Engineer: The target is the bacterial zinc-dependent sulfurtransferase SufU: MIDETFYEYLISRYKNLRNKGKIENADIVYEEGNPSCGDMIKIYVKLSEDKNVIEDVKFEGKGCTISQVSADILADMVKGKKIEEAKKLDKKEFISELGIELSPIRIKCALLAYKVFKMGAYGIKIDDEKI

The starting nanobody is: QVQLQESGGGLVQPGGSLRLSCAASGDVPPPNIMGWYRQSPGKQRELVATITKGGLEYHVYSVKGRFTISRENAKNAWYLQMNSLKPEDTGVYYCHAPLSINNFSWGQGTQVTVSS

Computed backbone of the complex, before any changes:
Amino acid sequence: MIDETFYEYLISRYKNLRNKGKIENADIVYEEGNPSCGDMIKIYVKLSEDKNVIEDVKFEGKGCTISQVSADILADMVKGKKIEEAKKLDKKEFISELGIELSPIRIKCALLAYKVFKMGAYGIKIDDEKI
Amino acid sequence: QVQLQESGGGLVQPGGSLRLSCAASGDVPPPNIMGWYRQSPGKQRELVATITKGGLEYHVYSVKGRFTISRENAKNAWYLQMNSLKPEDTGVYYCHAPLSINNFSWGQGTQVTVSS
């Protein structure tokens, strides 16, 4: 059950999205929508010159508060990591960092940025059921 | 509800530092996310910073680079190191666990006053 303090946190975080924006010369740019709720997230990843480390992550998007806050959290989680390690980010680990117990539909909204990042980083399409 | 007690506030000159502490009463699991909030005079309460149980930090733009949130999971304690304080940082600071299943209540807060 989602309570009042959860909505307070989401709204507070949503008003202070740190990673929203574009990266001009990003090494990875990928975009995906969520047909279930009409959300869209586009992720920009800038790598170090040797392409080993994630230097910056930004996102643009439209949709629910959950999908955008989740994208902002994902960006914070992967900044500074080696790209090969970040690509292996586990779905359960990501959901745990959100600290949120979500309904099945809201989980899909929360995982949109995760899906976009994984698909962009691996260069392959990932089935929603496998995320 | 779990009781939270904030401490470490005070009167400080611009450019000064304070370290706020927050402790939870009782033998409860550490929350997945803990946050510091503040309420400035005449304004609504706003988020300042959060930290996850795994140590992932988030600071709002107005305090990034000046404030550092931290936590000690073994003690169920959380901290906010505030450096380079400005008059606009004046307010009552609260800790709160917005996503905890134990429903941490809002405490009384600790007053921070930054003035000449």

Analyst: All structures and binding effects discussed here are inferred by computation, not measured.

Engineer: With each chain numbered sequentially, what does binder Thr52 to Ser do in CDR2?

Analyst: It is predicted to be neutral, so the starting design remains the reference, the best design so far. Serine keeps the hydrogen bond to target Glu97 but loses threonine's packing against it, suggesting that the methyl group adds little.

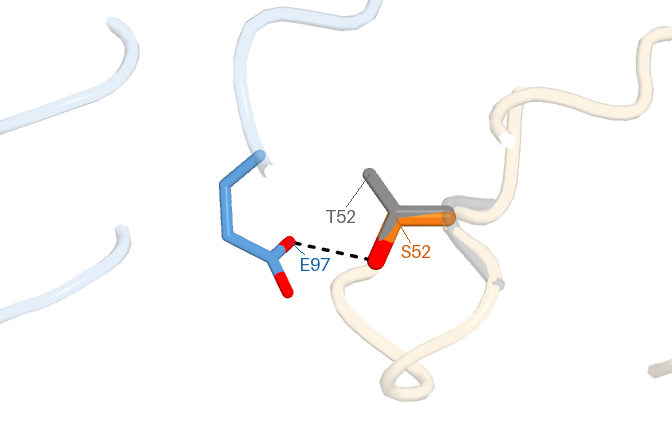
Binder Thr52 to Ser beside target Glu97, with the old side chain gray, the new one orange and the target blue. Dashes in these pictures mark polar contacts in a single prediction; only those that persist from model to model count as bonds in the text.

Engineer: What about binder Pro98 to Phe, in CDR3?

Analyst: Predicted affinity hardly changes, and the reference stays. Proline lies against target Tyr9, whereas phenylalanine meets target Gly99. Binder Trp106 gains contact with target Thr5, but binder Leu99 loses target Phe6, Tyr9 and Gly99, so gains and losses may cancel.

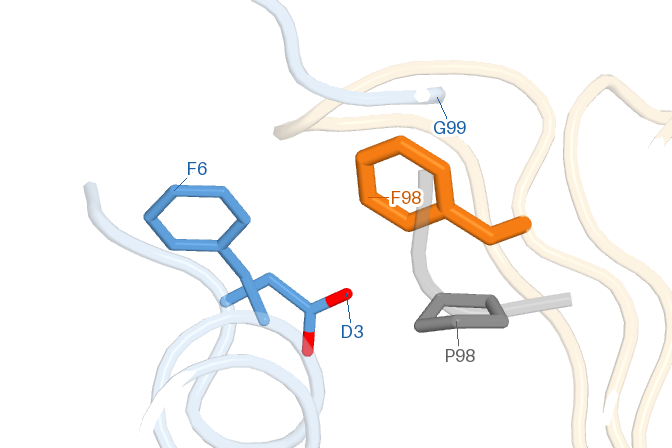
Binder Pro98 to Phe near target Asp3, Phe6 and Gly99, with the old binder laid onto the new pose.

Engineer: And binder Tyr58 to Phe, in CDR2?

Analyst: This is expected to enhance affinity and becomes the reference. The ring still rests against target Arg13 and Asn16, though it loses contact with Arg18 and the hydrogen bond to the Asn16 backbone. Perhaps that bond does not repay the cost of stripping water from the hydroxyl.

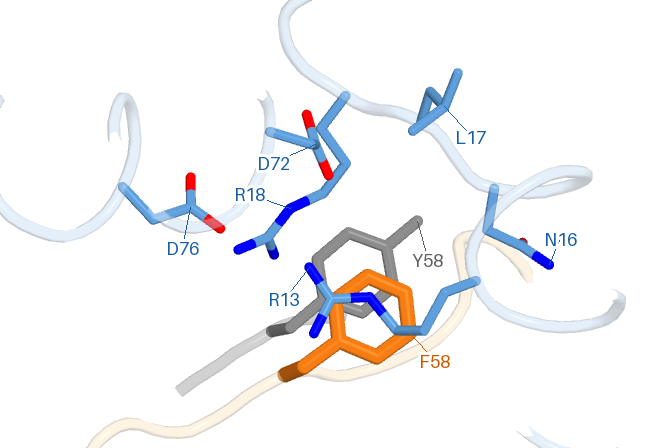
Binder Tyr58 to Phe among target Arg13, Asn16, Arg18 and Asp76.

Engineer: How do binder Asn32 to His and Ile33 to Trp fare together in CDR1?

Analyst: The calculation strongly disfavors them, and neither is kept. In the reference, Asn32 grazes target Gly99 and Ile33 sits against target Tyr9 and Gly99. The candidate cannot be placed reliably on the target. Tryptophan may be too bulky here, but its effect cannot be separated from histidine's.

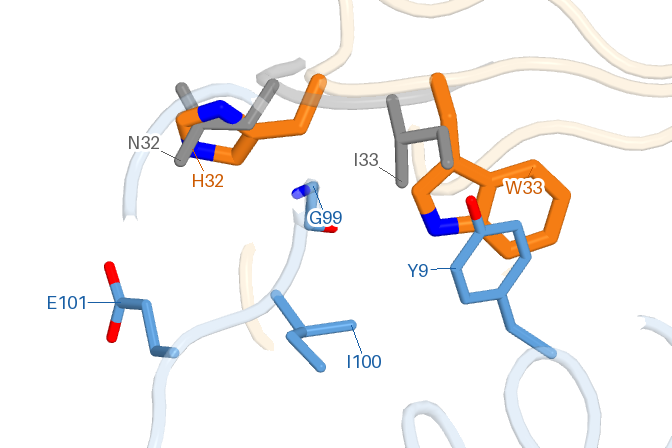
Binder Asn32 to His and Ile33 to Trp, with target Tyr9, Gly99, Ile100 and Glu101.

Engineer: What happens with binder Ile33 to Met alone?

Analyst: The candidate is predicted to bind about as tightly as the reference, which stands. Methionine keeps the contact with target Tyr9 and gives up the one with Gly99. A flexible hydrophobic chain seems an adequate replacement for the branched one.

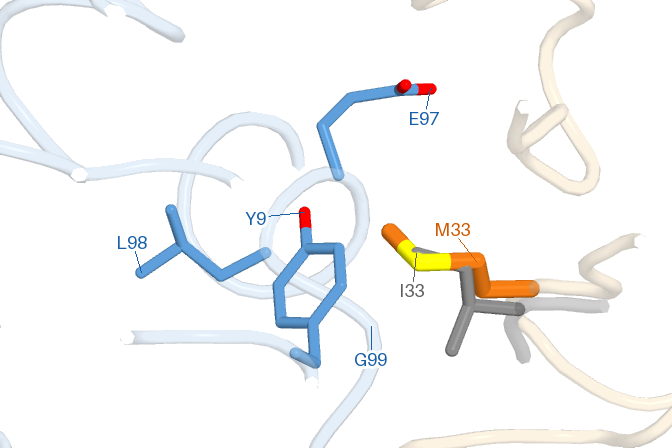
Binder Ile33 to Met near target Tyr9, Glu97, Leu98 and Gly99.

Engineer: What about binder Ile33 to Ser with Phe58 to Ser?

Analyst: That pair is predicted to destabilize the complex greatly and is dropped. Isoleucine covers target Tyr9 and Gly99, and phenylalanine covers target Arg13 and Asn16. With the serines, no dependable binding arrangement emerges. Small polar side chains probably remove too much packing surface, though either substitution could dominate.

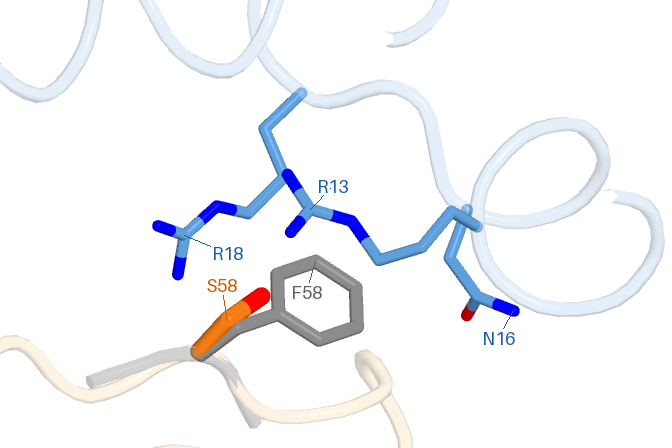
Binder Phe58 to Ser near target Arg13, Asn16 and Arg18, with the candidate laid onto the earlier design's pose.

Engineer: And binder Thr52 to Leu with Pro98 to Ala?

Analyst: The calculation shows no real preference, so the reference holds. Leucine loses the hydrogen bond to target Glu97 and only brushes that residue, Tyr9 and Ile73. Alanine lacks proline's contact with target Tyr9, and binder Leu99 loses target Phe6 and Tyr9. New contacts may compensate: binder Ile101, Phe104 and Trp106 meet target Glu101, Thr5 and Glu8, respectively.

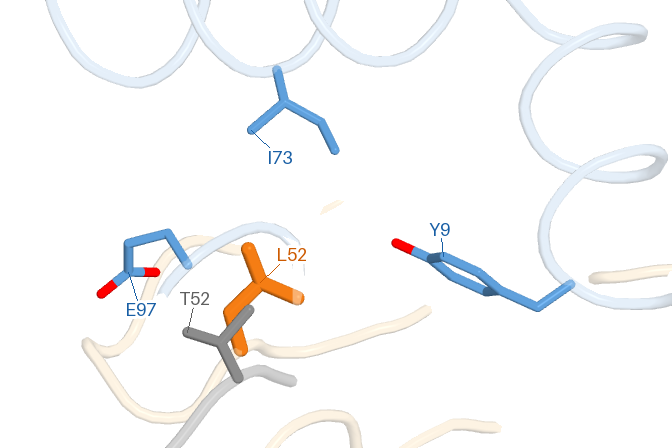
Binder Thr52 to Leu beside target Tyr9, Ile73 and Glu97.

Engineer: What comes of binder Asn32 to Arg in CDR1 with Ile101 to Gly in CDR3?

Analyst: The candidate is predicted to bind more tightly and becomes the reference. Arginine settles against target Gly99, which asparagine only skims. At binder position 101, a faint contact with target Glu101 gives way to one with target Asp3. Positive charge may suit this acidic neighborhood, and glycine may let the loop relax, but neither effect is isolated.

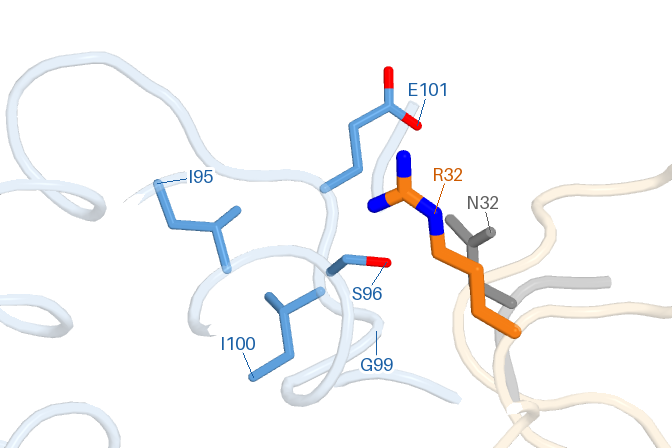
Binder Asn32 to Arg near target Ser96, Gly99, Ile100 and Glu101.

Engineer: What if binder Ile33 to Met and Pro98 to Phe now come together?

Analyst: They are predicted to be beneficial, and both carry forward. Methionine retains isoleucine's contacts with target Tyr9 and Gly99. Where proline meets only target Tyr9, phenylalanine also reaches Thr5, Phe6 and Ile100, apparently taking over a largely hydrophobic patch from binder Leu99, which loses target Phe6, Tyr9 and Ile100. Binder Phe104 also gains target Asp3. Each substitution alone is neutral in an earlier background, so the gain may depend on their pairing or on the substitutions adopted since.

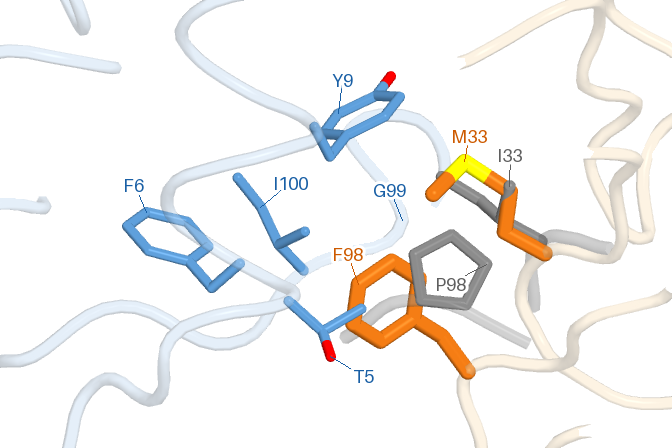
Binder Ile33 to Met and Pro98 to Phe near target Thr5, Phe6, Tyr9 and Ile100, with the old binder laid onto the new pose.

Engineer: How does binder Pro31 to Ile fare in CDR1?

Analyst: It is favored by the calculation and joins the reference. Neither residue makes a lasting contact with the target, so direct contacts do not explain this. The backbone of binder Asn102 gains a hydrogen bond to target Glu101, possibly because removing the rigid proline lets the loops settle differently.

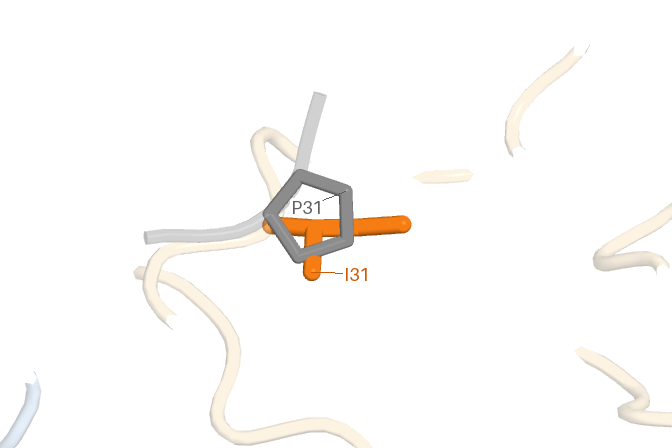
Binder Pro31 to Ile, with no target residue close enough to be drawn.

Engineer: And binder Gly101 to Ala?

Analyst: It is expected to reduce affinity, so glycine stays. Alanine turns a glancing contact with target Glu101 into a firm one and forms a backbone-to-backbone hydrogen bond with target Asp3. Binder His96 also gains hydrogen bonds to target Asp3 and Thr5. However, binder Arg32 and Tyr37 lose their packing against target Glu101 and Glu8, respectively, and binder Phe98 trades target Thr5 for Gly99. The rearrangement seems to cost more than the new bonds return.

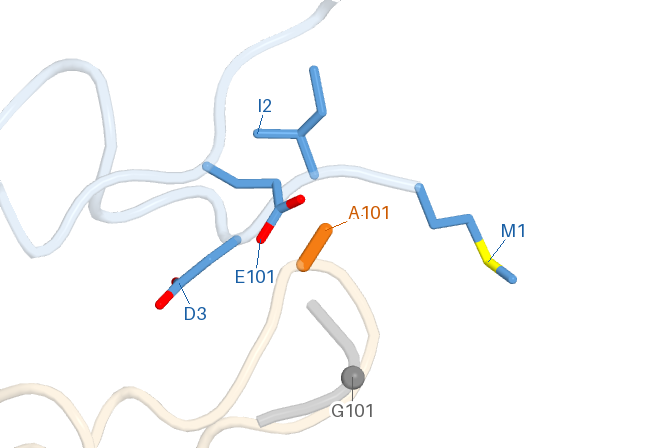
Binder Gly101 to Ala near target Met1, Ile2, Asp3 and Glu101, with the old binder laid onto the new pose.

Engineer: What about binder Phe98 to Ile with Asn102 to Tyr, both in CDR3?

Analyst: This candidate is predicted to bind more weakly and is set aside. Isoleucine only grazes target Gly99, giving up the ring's contacts with Thr5, Phe6, Tyr9 and Ile100. Tyrosine lies against target Gly99 and Ile100 but lacks asparagine's packing and backbone hydrogen bond with target Glu101. Binder Arg32 loses its salt bridge and packing with that glutamate too. Either substitution could be responsible.

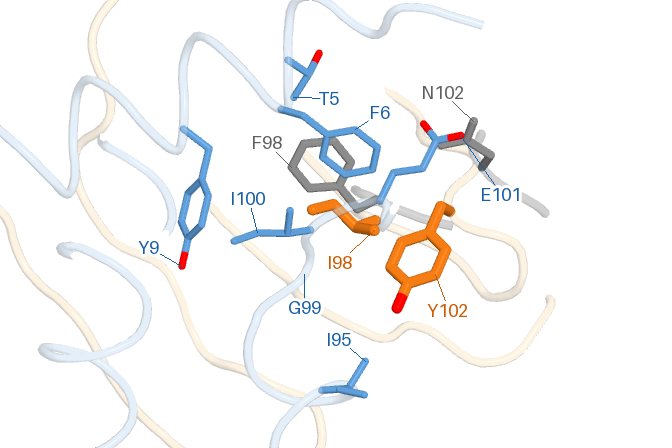
Binder Phe98 to Ile and Asn102 to Tyr among target Phe6, Tyr9, Gly99, Ile100 and Glu101.

Engineer: What do binder Phe58 to Arg and Phe98 to Tyr do?

Analyst: They are predicted to be highly deleterious, and the reference stands. Binder Phe58 rests against target Arg13, Asn16 and, in this reference, Arg18. Arginine forms salt bridges with target Asp72 and Asp76, and both its backbone and binder Thr50 hydrogen-bond to target Arg13, but it brings positive charge close to that arginine and Arg18. Tyrosine leaves target Thr5, Phe6 and Tyr9, lying against Gly99 and Ile100 and bonding to the Glu101 backbone. Repulsion and lost aromatic packing may both contribute.

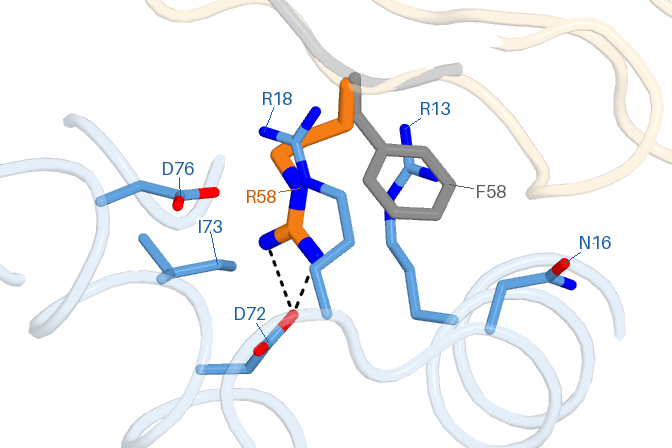
Binder Phe58 to Arg among target Arg13, Arg18, Asp72 and Asp76.

Engineer: How about binder Arg32 to His with Met33 to Leu?

Analyst: Affinity is expected to stay much the same, so neither is adopted. Histidine loses arginine's hydrogen bond to the target Ile100 backbone but stays against target Glu101, with a hydrogen bond replacing the salt bridge. Leucine covers target Tyr9 and Gly99 as methionine does, while binder Tyr61 and Lys64 gain packing against target Arg18. Both replacements appear to fill similar roles.

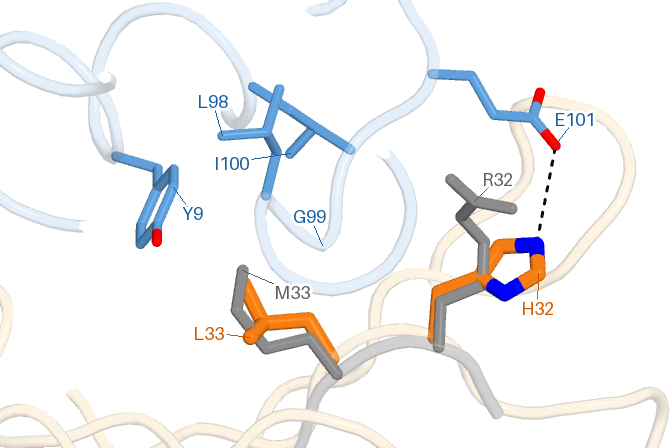
Binder Arg32 to His and Met33 to Leu beside target Tyr9, Gly99, Ile100 and Glu101.

Engineer: And binder Gly54 to Thr, in CDR2, with Phe98 to Leu?

Analyst: The pair is disfavored by the calculation and is not kept. Threonine hydrogen-bonds to target Glu97, as glycine's backbone does. Leucine meets target Gly99 and Ile100 but misses Thr5, Phe6 and Tyr9, and binder Met33 loses target Gly99. Binder Arg32 gains a bond to the target Gly99 backbone, binder Phe104 reaches target Thr5, and binder Asn102 rearranges its bond to target Glu101. Losing the ring is a plausible cause, but threonine may also matter.

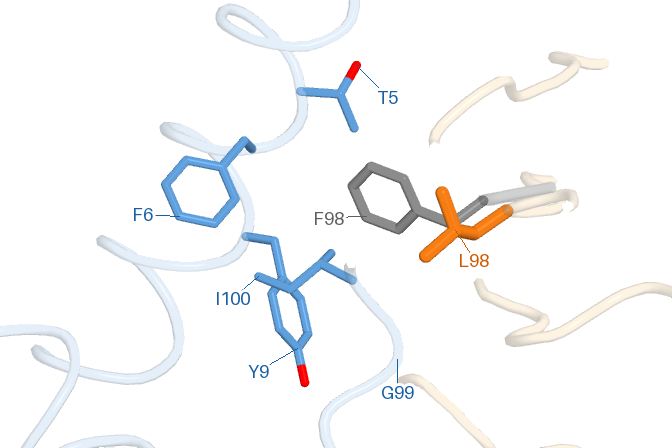
Binder Phe98 to Leu near target Thr5, Phe6, Tyr9, Gly99 and Ile100.

Engineer: What happens with binder Thr50 to Ile and Phe58 to Ile, both in CDR2?

Analyst: They are expected to reduce affinity sharply, leaving the reference unchanged. Threonine normally touches target Tyr9, and phenylalanine spans target Arg13, Asn16 and Arg18. The candidate's placement is too uncertain to read contacts from. Crowding near target Tyr9, loss of the flat ring, or both could explain it.

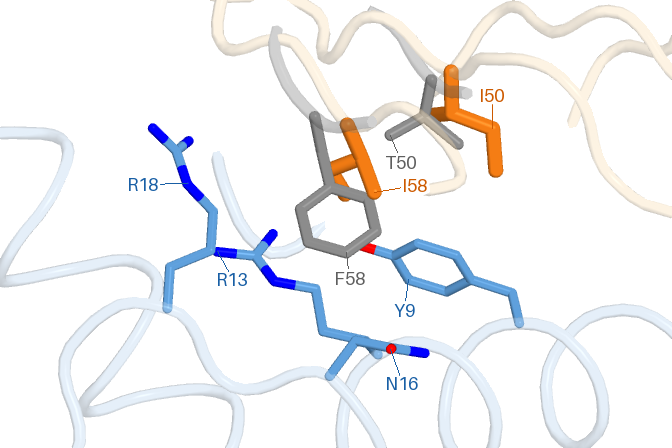
Binder Thr50 to Ile and Phe58 to Ile with target Tyr9, Arg13, Asn16 and Arg18.

Engineer: What about binder Phe58 to Tyr with Gly101 to Tyr?

Analyst: The candidate is predicted to bind far more weakly and is dropped. Binder Tyr58 keeps target Arg13 and Arg18, exchanges Asn16 for Tyr9 and Ser12, and hydrogen-bonds to that serine. Binder Tyr101 presses against target Glu101, which glycine only brushes, and binder Tyr37 and His96 gain target Thr5 and Asp3. Against that, binder Arg45 loses its salt bridge to target Glu8, and binder Arg32 and Leu47 lose packing with target Glu101 and Ser12. Earlier single substitutions favor phenylalanine and glycine at these positions, so both changes may hurt.

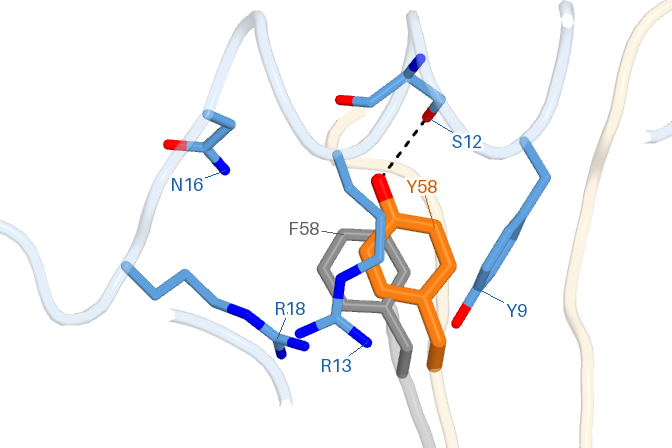
Binder Phe58 to Tyr among target Tyr9, Ser12, Arg13, Asn16 and Arg18.

Engineer: Which design is best overall?

Analyst: The one combining binder Pro31 to Ile, Asn32 to Arg, Ile33 to Met, Tyr58 to Phe, Pro98 to Phe and Ile101 to Gly. It is predicted to bind far more tightly than the start, with a confidently modelled interface.

Its sequence is: QVQLQESGGGLVQPGGSLRLSCAASGDVPPIRMMGWYRQSPGKQRELVATITKGGLEFHVYSVKGRFTISRENAKNAWYLQMNSLKPEDTGVYYCHAFLSGNNFSWGQGTQVTVSS

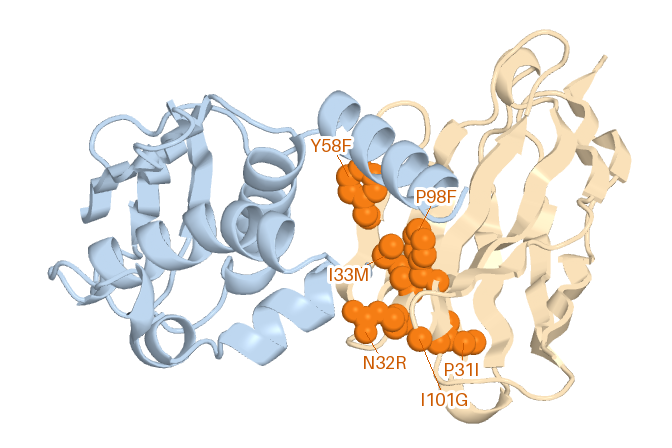
The whole final complex, with the target pale blue, the binder pale orange and side chains that differ from the start as orange spheres.

Engineer: What does this target want from a binder?

Analyst: The predictions favor phenylalanine at two binder positions: 98, against target Thr5, Phe6, Tyr9 and Ile100, and 58, across target Arg13, Asn16 and Arg18. They also favor a medium-sized hydrophobic residue at binder position 33 to cover target Tyr9, and arginine or histidine at 32 to engage target Glu101. Glycine at binder position 101 and isoleucine at 31 seem to help indirectly, perhaps through loop shape.

Around this core, target Glu97 takes hydrogen bonds from the binder's Thr52 and Gly54 backbone, though position 52 tolerates change. Binder Leu47 and Thr50 flank target Tyr9, binder Leu56 meets target Asp76 and Met77, and framework Arg45 pairs with target Glu8, although none of these four binder residues is varied alone.

The calculation disfavors candidates that replace either phenylalanine, enlarge binder Gly101, or put tryptophan or serine at binder position 33, with most of that evidence coming from paired substitutions. Extra hydrogen bonds or salt bridges are not predicted to pay here when they come at the expense of the established packing.